# Learning the surface of ATP synthase subunit delta, one step at a time

The target is ATP synthase subunit delta from Campylobacterota.

Target sequence: MEELIAKRYIKAIKKSSDTDSMQNMALIFSTIAESFNNPKFLQIINNPDVSRDQKSEILLAAVKSANSKDVENLIKLLAEHNRINIIPTLAEVLRKDIATTSKNYSGFIYSDSGIDTKTIEDLSSGLGKKFDSTISLELVKSDFNGIKVDVQDLGIEISFSKSRINSQMIEHIIKAI

Starting binder, a 63-residue minibinder: MSDDDESLEERYERMQQEFLEVLILFVTGEIGDYPEVARYFPDFGDDDIEQVFEALRELARRA

Every structure and every binding outcome below was computed, not measured in a laboratory.

## Helix 1 and helix 3 along their length

Step 1. If we make L8F + F19Q + E50Y in the starting design, do we lose affinity?

Result: Yes, predicted affinity falls by a large margin, and the starting design remains the incumbent. On the binder's helix 1, L8 packs against target M169 and F19 against I158, S159 and F160. On helix 3, E50 only grazes R164. The model finds no dependable pose for the variant, so its new contacts can't be read. Putting a polar amide where an aromatic ring met I158 and F160 may contribute, but three substitutions changed together.

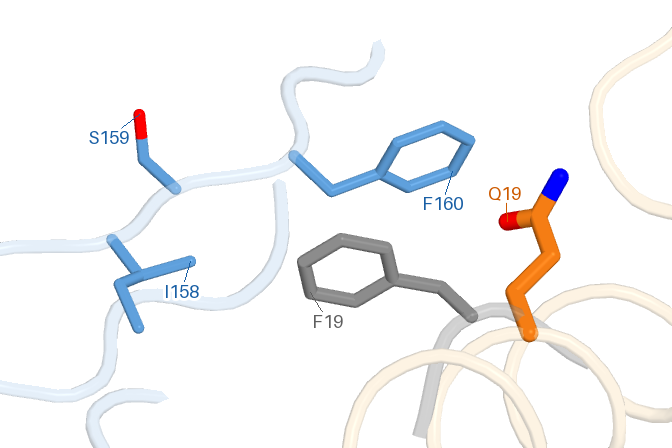
Binder substitution F19Q near target I158, S159 and F160, laid onto the earlier design's pose, with the old side chain gray, the new one orange and the target blue. Here and below, any dashes link polar atoms that lie close in one sampled model; the text follows the consensus of the predictions, so the two can differ.

Step 2. Should Y12L + A60E be considered a gain-of-binding variant?

Result: Yes, it is predicted to gain binding, and both substitutions are carried forward. On helix 1, Y12 packs on target K162 and I165; L12 keeps both and adds N166. On helix 3, position 60 has no steady target contact before or after. Nearby, binder E13 now forms a salt bridge with K162, though it also sits close to D112, a like charge. Leucine, being wholly nonpolar, may suit I165 better than tyrosine does.

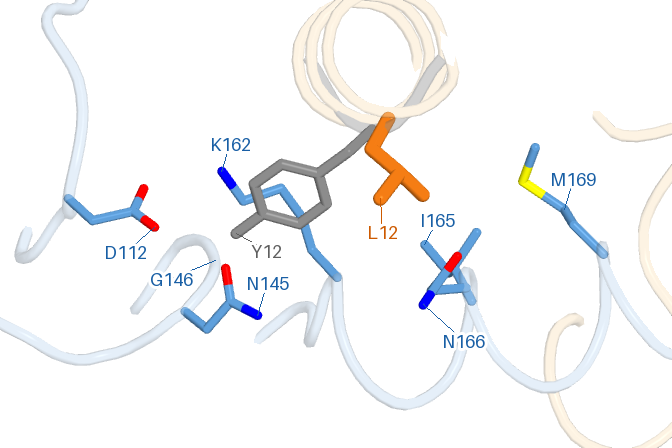
Binder substitution Y12L, with target K162, I165 and N166 among the residues drawn.

Step 3. Explain how V27E + Q51N + A63I changes binding to the target.

Result: It is predicted to erode binding severely, so the incumbent stays. There, V27 on helix 1 packs on target G126, L127 and K130. Q51 on helix 3 packs on S161 and R164, and its side chain hydrogen-bonds to the backbone of S161. A63, at the chain's end, packs on K130 and F131. Again the variant has no trustworthy pose. A charged side chain beside nonpolar L127 is one plausible cost, but the trio can't be separated.

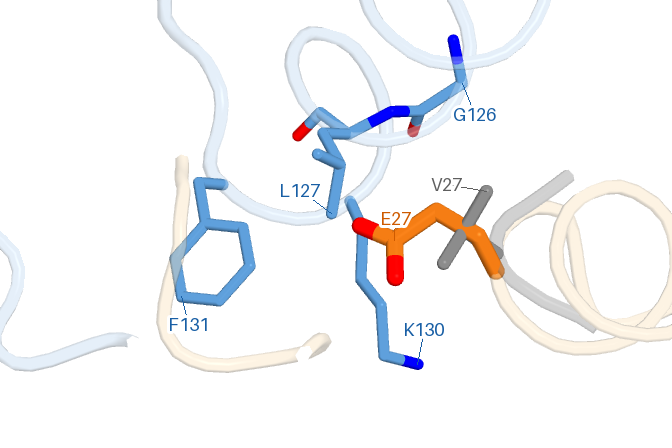
Binder substitution V27E near target G126, L127, K130 and F131, laid onto the earlier design's pose.

## The far end of helix 1 and the tail of helix 3

Step 4. If we make I24W + F26Y, do we lose affinity?

Result: Yes, the predicted loss is large, and the incumbent is unchanged. I24 packs on target D122 and L123, while F26, also on helix 1, makes only slight contact with K130. The variant's placement is too uncertain to interpret. Tryptophan is much larger than isoleucine, so crowding at position 24 is a reasonable guess, no more.

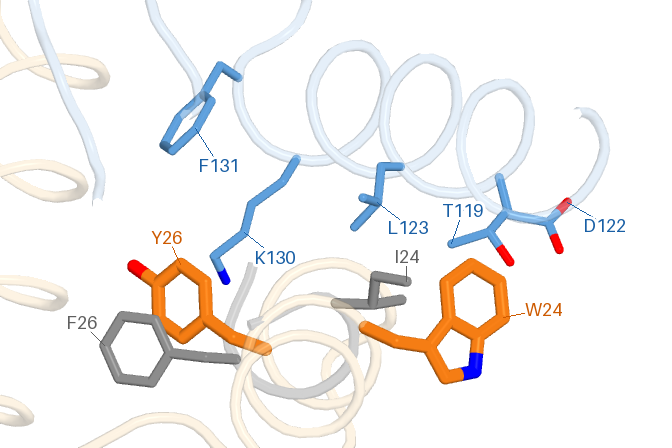
Binder substitutions I24W and F26Y, with target D122, L123 and K130 among the residues drawn.

Step 5. Should I24V + R62L be considered a gain-of-binding variant?

Result: Yes, binding is predicted to improve, and the pair joins the incumbent. V24 keeps the packing on target D122 and L123. On helix 3, R62 packs on F131, G155 and I156 and hydrogen-bonds to the backbone of G155; L62 keeps the packing and gives up the hydrogen bond. Binder Q16 gains a hydrogen bond to D112. A nonpolar side chain may simply be better company for F131 and I156, though I24V changed too.

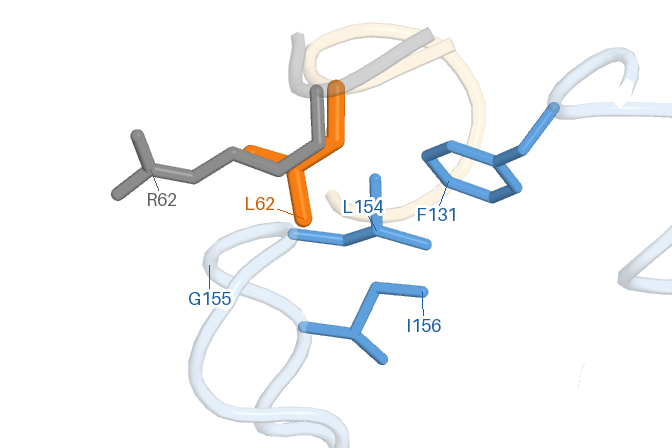
Binder substitution R62L near target F131, L154, G155 and I156.

Step 6. Explain how Q16A + F26W + T28N changes binding to the target.

Result: It is predicted to strengthen binding, and all three substitutions are kept. Q16, midway along helix 1, hydrogen-bonds to target D112 and S113 and packs on G146, I147, F160 and K162; A16 retains only F160. W26 touches K130 more lightly than F26 did. N28 gains a side-chain hydrogen bond to the backbone of D122, where T28 made only marginal contact. Binder E60 also pairs with K130. These new polar contacts may outweigh what Q16 gave up, but no variant isolates them.

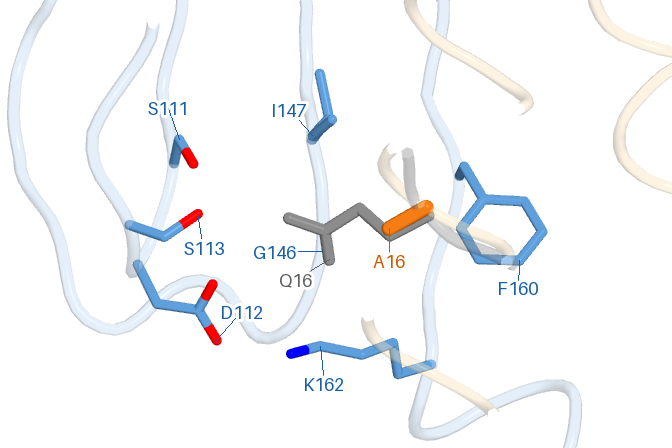
Binder substitution Q16A, with target D112, S113, I147, F160 and K162 among the residues drawn.

## The middle of helix 1 and its neighbors

Step 7. If we make F19I + L20P, do we lose affinity?

Result: Yes, predicted affinity drops sharply, and the incumbent holds. F19 packs on target I147, S159 and F160; I19 keeps only F160. L20 packs on I115, T119 and I147; P20 loses T119. Binder L23 also lets go of I158. Proline is a poor fit inside a helix, which probably hurts here, but the lost aromatic ring changed at the same time.

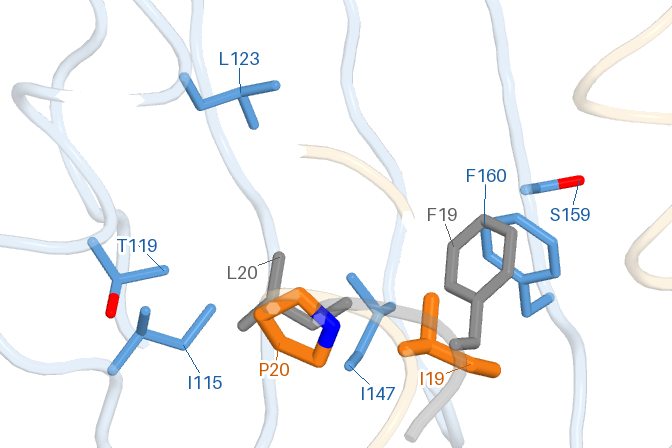
Binder substitutions F19I and L20P, with target I115, T119, I147, S159 and F160 among the residues drawn.

Step 8. Should A16E + V24I + V27G be considered a gain-of-binding variant?

Result: No, binding is predicted to be about neutral, and the incumbent is retained. E16 packs on target G146, I147, F160 and K162, more than A16 reaches, but sits near the like charge of D112. I24 makes the same contacts as V24. G27 merely brushes the surface where V27 packed on G126 and L127. Binder N28 trades the backbone of D122 for a hydrogen bond to K129, and E60 loses K130. Gains and losses may roughly cancel.

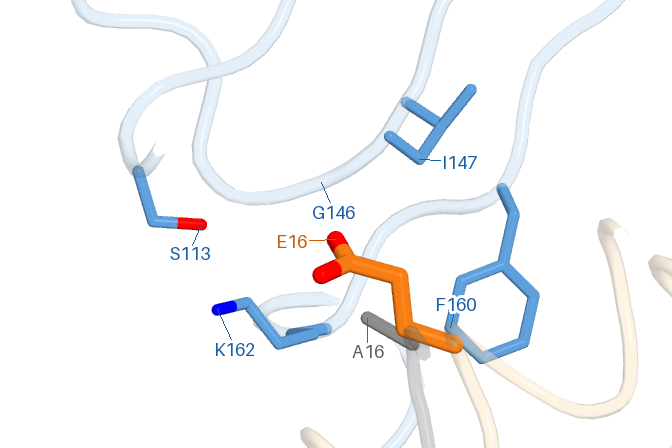
Binder substitution A16E near target S113, G146, I147, F160 and K162.

Step 9. Explain how E13S + L20V + E54Q changes binding to the target.

Result: It is predicted to weaken binding, so the incumbent stays. On helix 1, E13 forms a salt bridge with target K162 and a hydrogen bond to S113; S13 only skims S113. V20 gives up I147 and picks up L123. On helix 3, E54 has a salt bridge with R164, and Q54 has no steady contact. Losing two opposite-charge pairs is a likely cost, with L20V's share unknown.

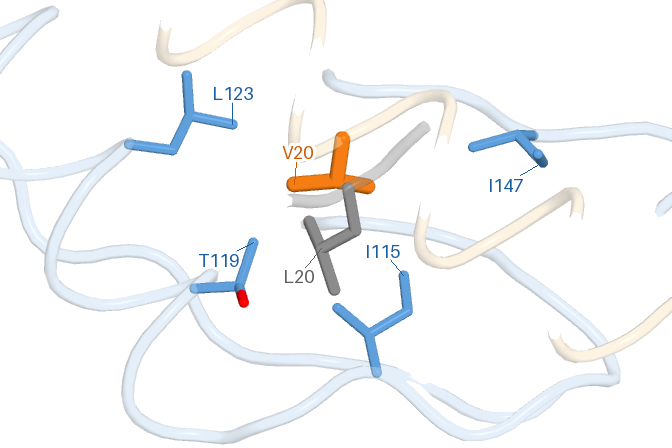
Binder substitution L20V near target I115, T119, L123 and I147.

Step 10. If we make E9V + N28L + L62I, do we lose affinity?

Result: Yes, affinity is predicted to fall, and nothing is carried forward. Position 9 has no steady target contact either way. L28 packs on target D122 but lacks the hydrogen bond N28 makes to that residue's backbone. I62 holds F131 and I156 and loses G155. Leucine's side chain cannot hydrogen-bond, which may matter, though L62I could contribute as well.

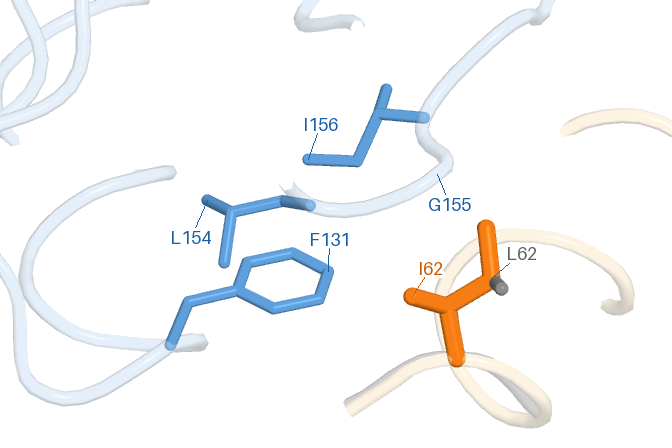
Binder substitution L62I near target F131, L154, G155 and I156.

## The first half of helix 1, around K162

Step 11. Should L12I + E13Q + L59M be considered a gain-of-binding variant?

Result: No, it is predicted to lose binding heavily, and the incumbent remains. I12 gives up target I165 and gains N166. Q13 hydrogen-bonds to K162 but has no charge for a salt bridge, and the bond to S113 is gone. On helix 3, M59 keeps F131 and I158 and loses L127 and K130. Binder Q51 also drops its hydrogen bond to the backbone of S161. The missing charge at position 13 may be part of the cost.

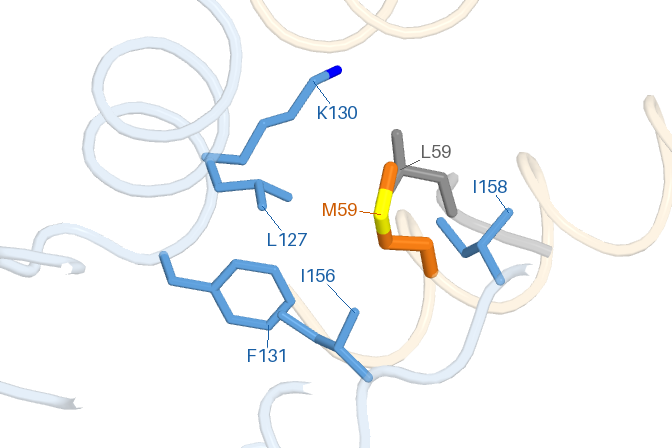
Binder substitution L59M near target L127, K130, F131, I156 and I158.

Step 12. Explain how E9F + A16L changes binding to the target.

Result: It is predicted to erode binding badly, and the incumbent stands. F9 touches the target no more than E9 did. L16 packs on target G146, I147 and F160, where A16 meets only F160. Elsewhere, binder F19 loses S159 and E60 loses its salt bridge with K130. These modest losses don't account for so large a drop, and the extra packing at position 16 makes it more puzzling.

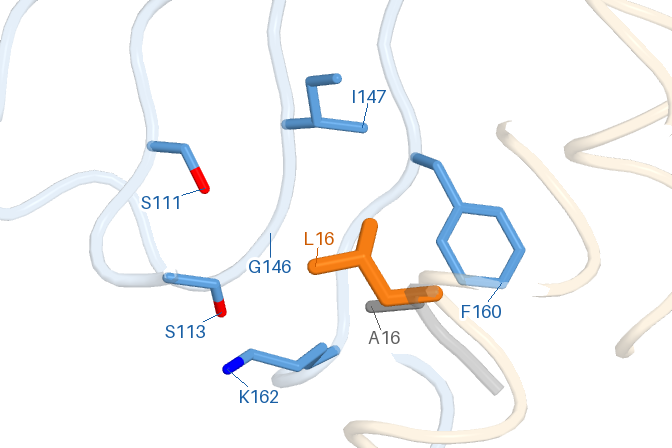
Binder substitution A16L, with target G146, I147, F160 and K162 among the residues drawn.

Step 13. If we make L12Y + A16I + Q17L, do we lose affinity?

Result: Yes, the predicted loss is large, and the incumbent is kept. Y12 packs on target K162 and I165, just as L12 does. I16 swaps F160 for G146 and I147, and L17 makes slight contact with G114 rather than S113. Binder E13 loses its salt bridge with K162, and N28 its hydrogen bond to the backbone of D122. Those lost polar contacts may explain some of the fall.

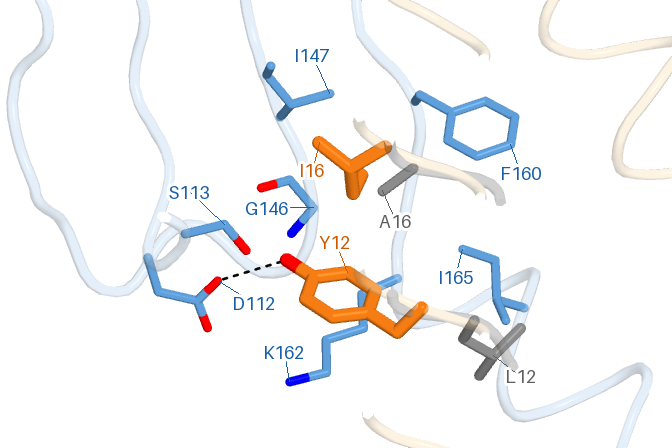
Binder substitutions L12Y and A16I, with target G146, I147, F160, K162 and I165 among the residues drawn.

Step 14. Should L8Y + A16K + V27Q be considered a gain-of-binding variant?

Result: No, binding is predicted to be much weaker, and the incumbent stays. Y8 gains a hydrogen bond to target N145. K16 forms a salt bridge with D112 and a hydrogen bond to S113, but loses F160. Q27 hydrogen-bonds to the backbone of D122 and loses L127. Meanwhile, binder E13 loses K162 and N28 loses the backbone of D122. The contacts alone don't show why several new polar links fail to compensate.

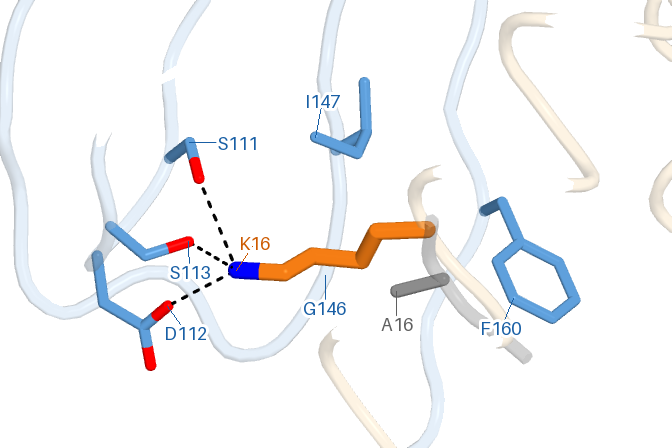
Binder substitution A16K, with target D112, S113, G146, I147 and F160 among the residues drawn.

## Helix 3 beside F160 and R164, with helix 1 opposite

Step 15. Explain how L8I + V27G + D48E changes binding to the target.

Result: It is predicted to boost binding, and all three substitutions enter the incumbent. I8 still only skims the target, at N166 and M169. G27 gives up V27's packing on G126 and L127. On helix 3, E48 packs on F160 and I165, where D48 barely reached I165. Binder W26 now packs on K130, and N28 hydrogen-bonds to K129 instead of the backbone of D122. Glutamate's extra length may help at position 48, but the three are not separated.

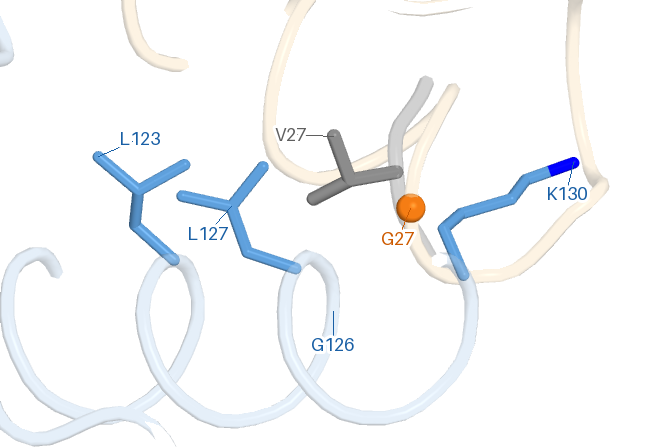
Binder substitution V27G near target L123, G126, L127 and K130.

Step 16. If we make E13D + Q51Y, do we lose affinity?

Result: Yes, affinity is predicted to fall, and the incumbent stays. D13 keeps the salt bridge with target K162 but loses the hydrogen bond to S113. Y51 still packs on F160 and R164, adds I165 and hydrogen-bonds to the backbone of S161. Around it, binder E50 loses its salt bridge with R164 and E48 loses F160. The bulkier tyrosine may disturb these neighbors.

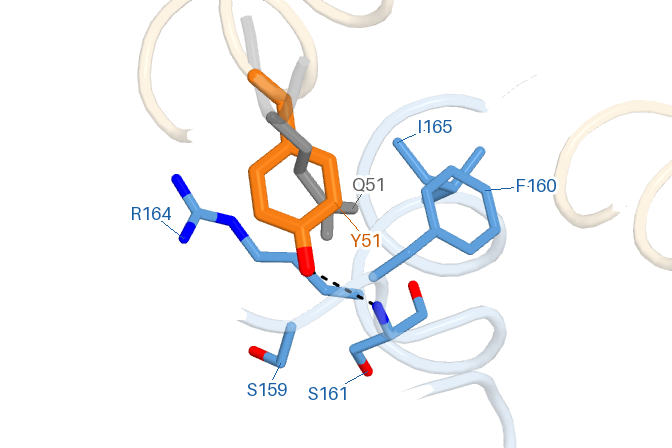
Binder substitution Q51Y near target S159, F160, S161, R164 and I165.

Step 17. Should I8V + E50Y + E54Q be considered a gain-of-binding variant?

Result: No, it is predicted to lose binding, and the incumbent is unchanged. E50 and E54 each form a salt bridge with target R164; Y50 and Q54 have no steady contact. V8 loses even the light touch of I8, and binder D47 loses Q168 and H172. Removing both negative charges facing R164 is the likeliest cost.

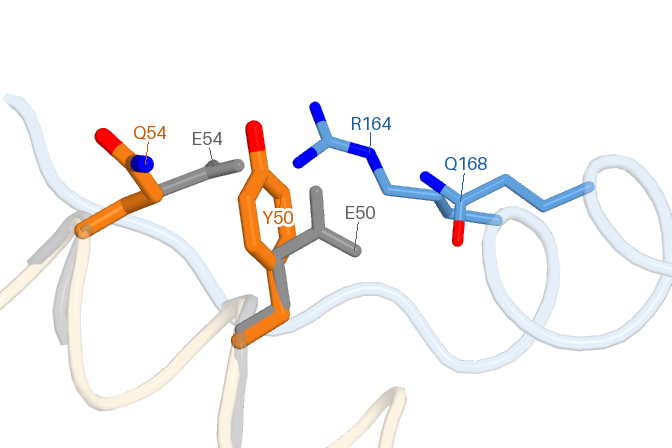
Binder substitutions E50Y and E54Q near target R164 and Q168.

Step 18. Explain how A16G + V24A + A55E changes binding to the target.

Result: It is predicted to weaken binding greatly, and the incumbent stays. A16 packs on target I147, F160 and K162; G16 scarcely meets the first two. A24 keeps D122 but loses L123. On helix 3, E55 packs on I158 and S159, where A55 meets I158 alone. Binder E48 loses both F160 and I165. Smaller side chains at 16 and 24 cover less nonpolar surface, a probable but unisolated cost.

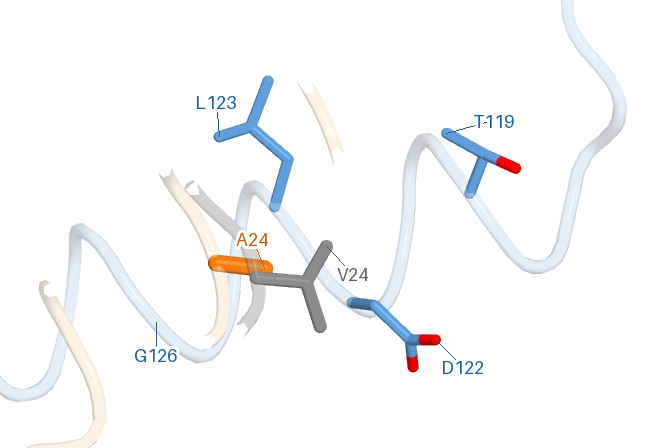
Binder substitution V24A near target T119, D122, L123 and G126.

## The whole interface

The best design overall is the one from step 15, predicted to bind far better than the start. It carries L8I, Y12L, Q16A, I24V, F26W, V27G, T28N, D48E, A60E and R62L.

Final design: MSDDDESIEERLERMAQEFLEVLVLWGNGEIGDYPEVARYFPDFGDDEIEQVFEALRELERLA

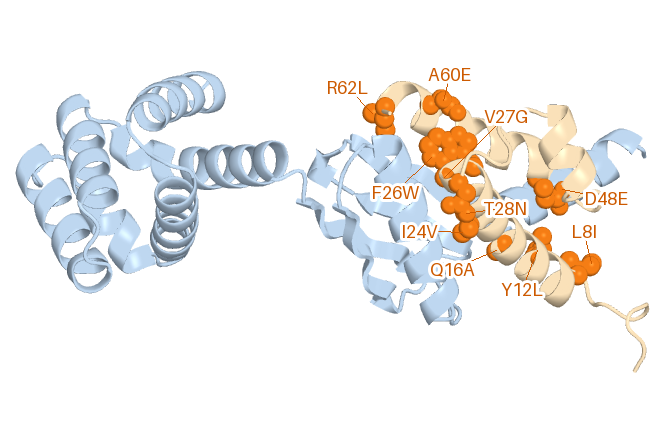
The whole final complex, with the target pale blue, the binder pale orange and the side chains that differ from the start shown as orange spheres.

## What this target wants from a binder

The predictions favor a nonpolar strip on helix 1 flanked by well-placed charges. Because every step combined substitutions, these lessons describe patterns, not proven single causes.

Along helix 1, L12 suits K162 and I165, F19 offers an aromatic ring to S159 and F160, and L20 fills the space by I115, T119 and I147. Every replacement tried at 19 or 20 came in a losing combination. Position 24 favors a mid-sized branched side chain, valine or isoleucine, against D122 and L123; tryptophan and alanine appeared only in large losses. Position 16 favors alanine: glutamate was neutral in company, while glycine, leucine, isoleucine and lysine all accompanied large losses. Position 27 accepts glycine, but glutamate and glutamine fared poorly in their groups.

On helix 3, leucine is favored at 59 and 62, facing F131 and I156, and Q51 is worth keeping for the backbone of S161.

Charge matters as well. The predictions favor glutamate at 13 for K162 and at 50 and 54 for R164; every substitution tried at 13 or 54, and E50Y both times, came with a loss. Avoid stripping these charges, putting proline within helix 1, or assuming that more contacts mean tighter binding: at position 16, larger side chains often touched more of the target without any predicted gain.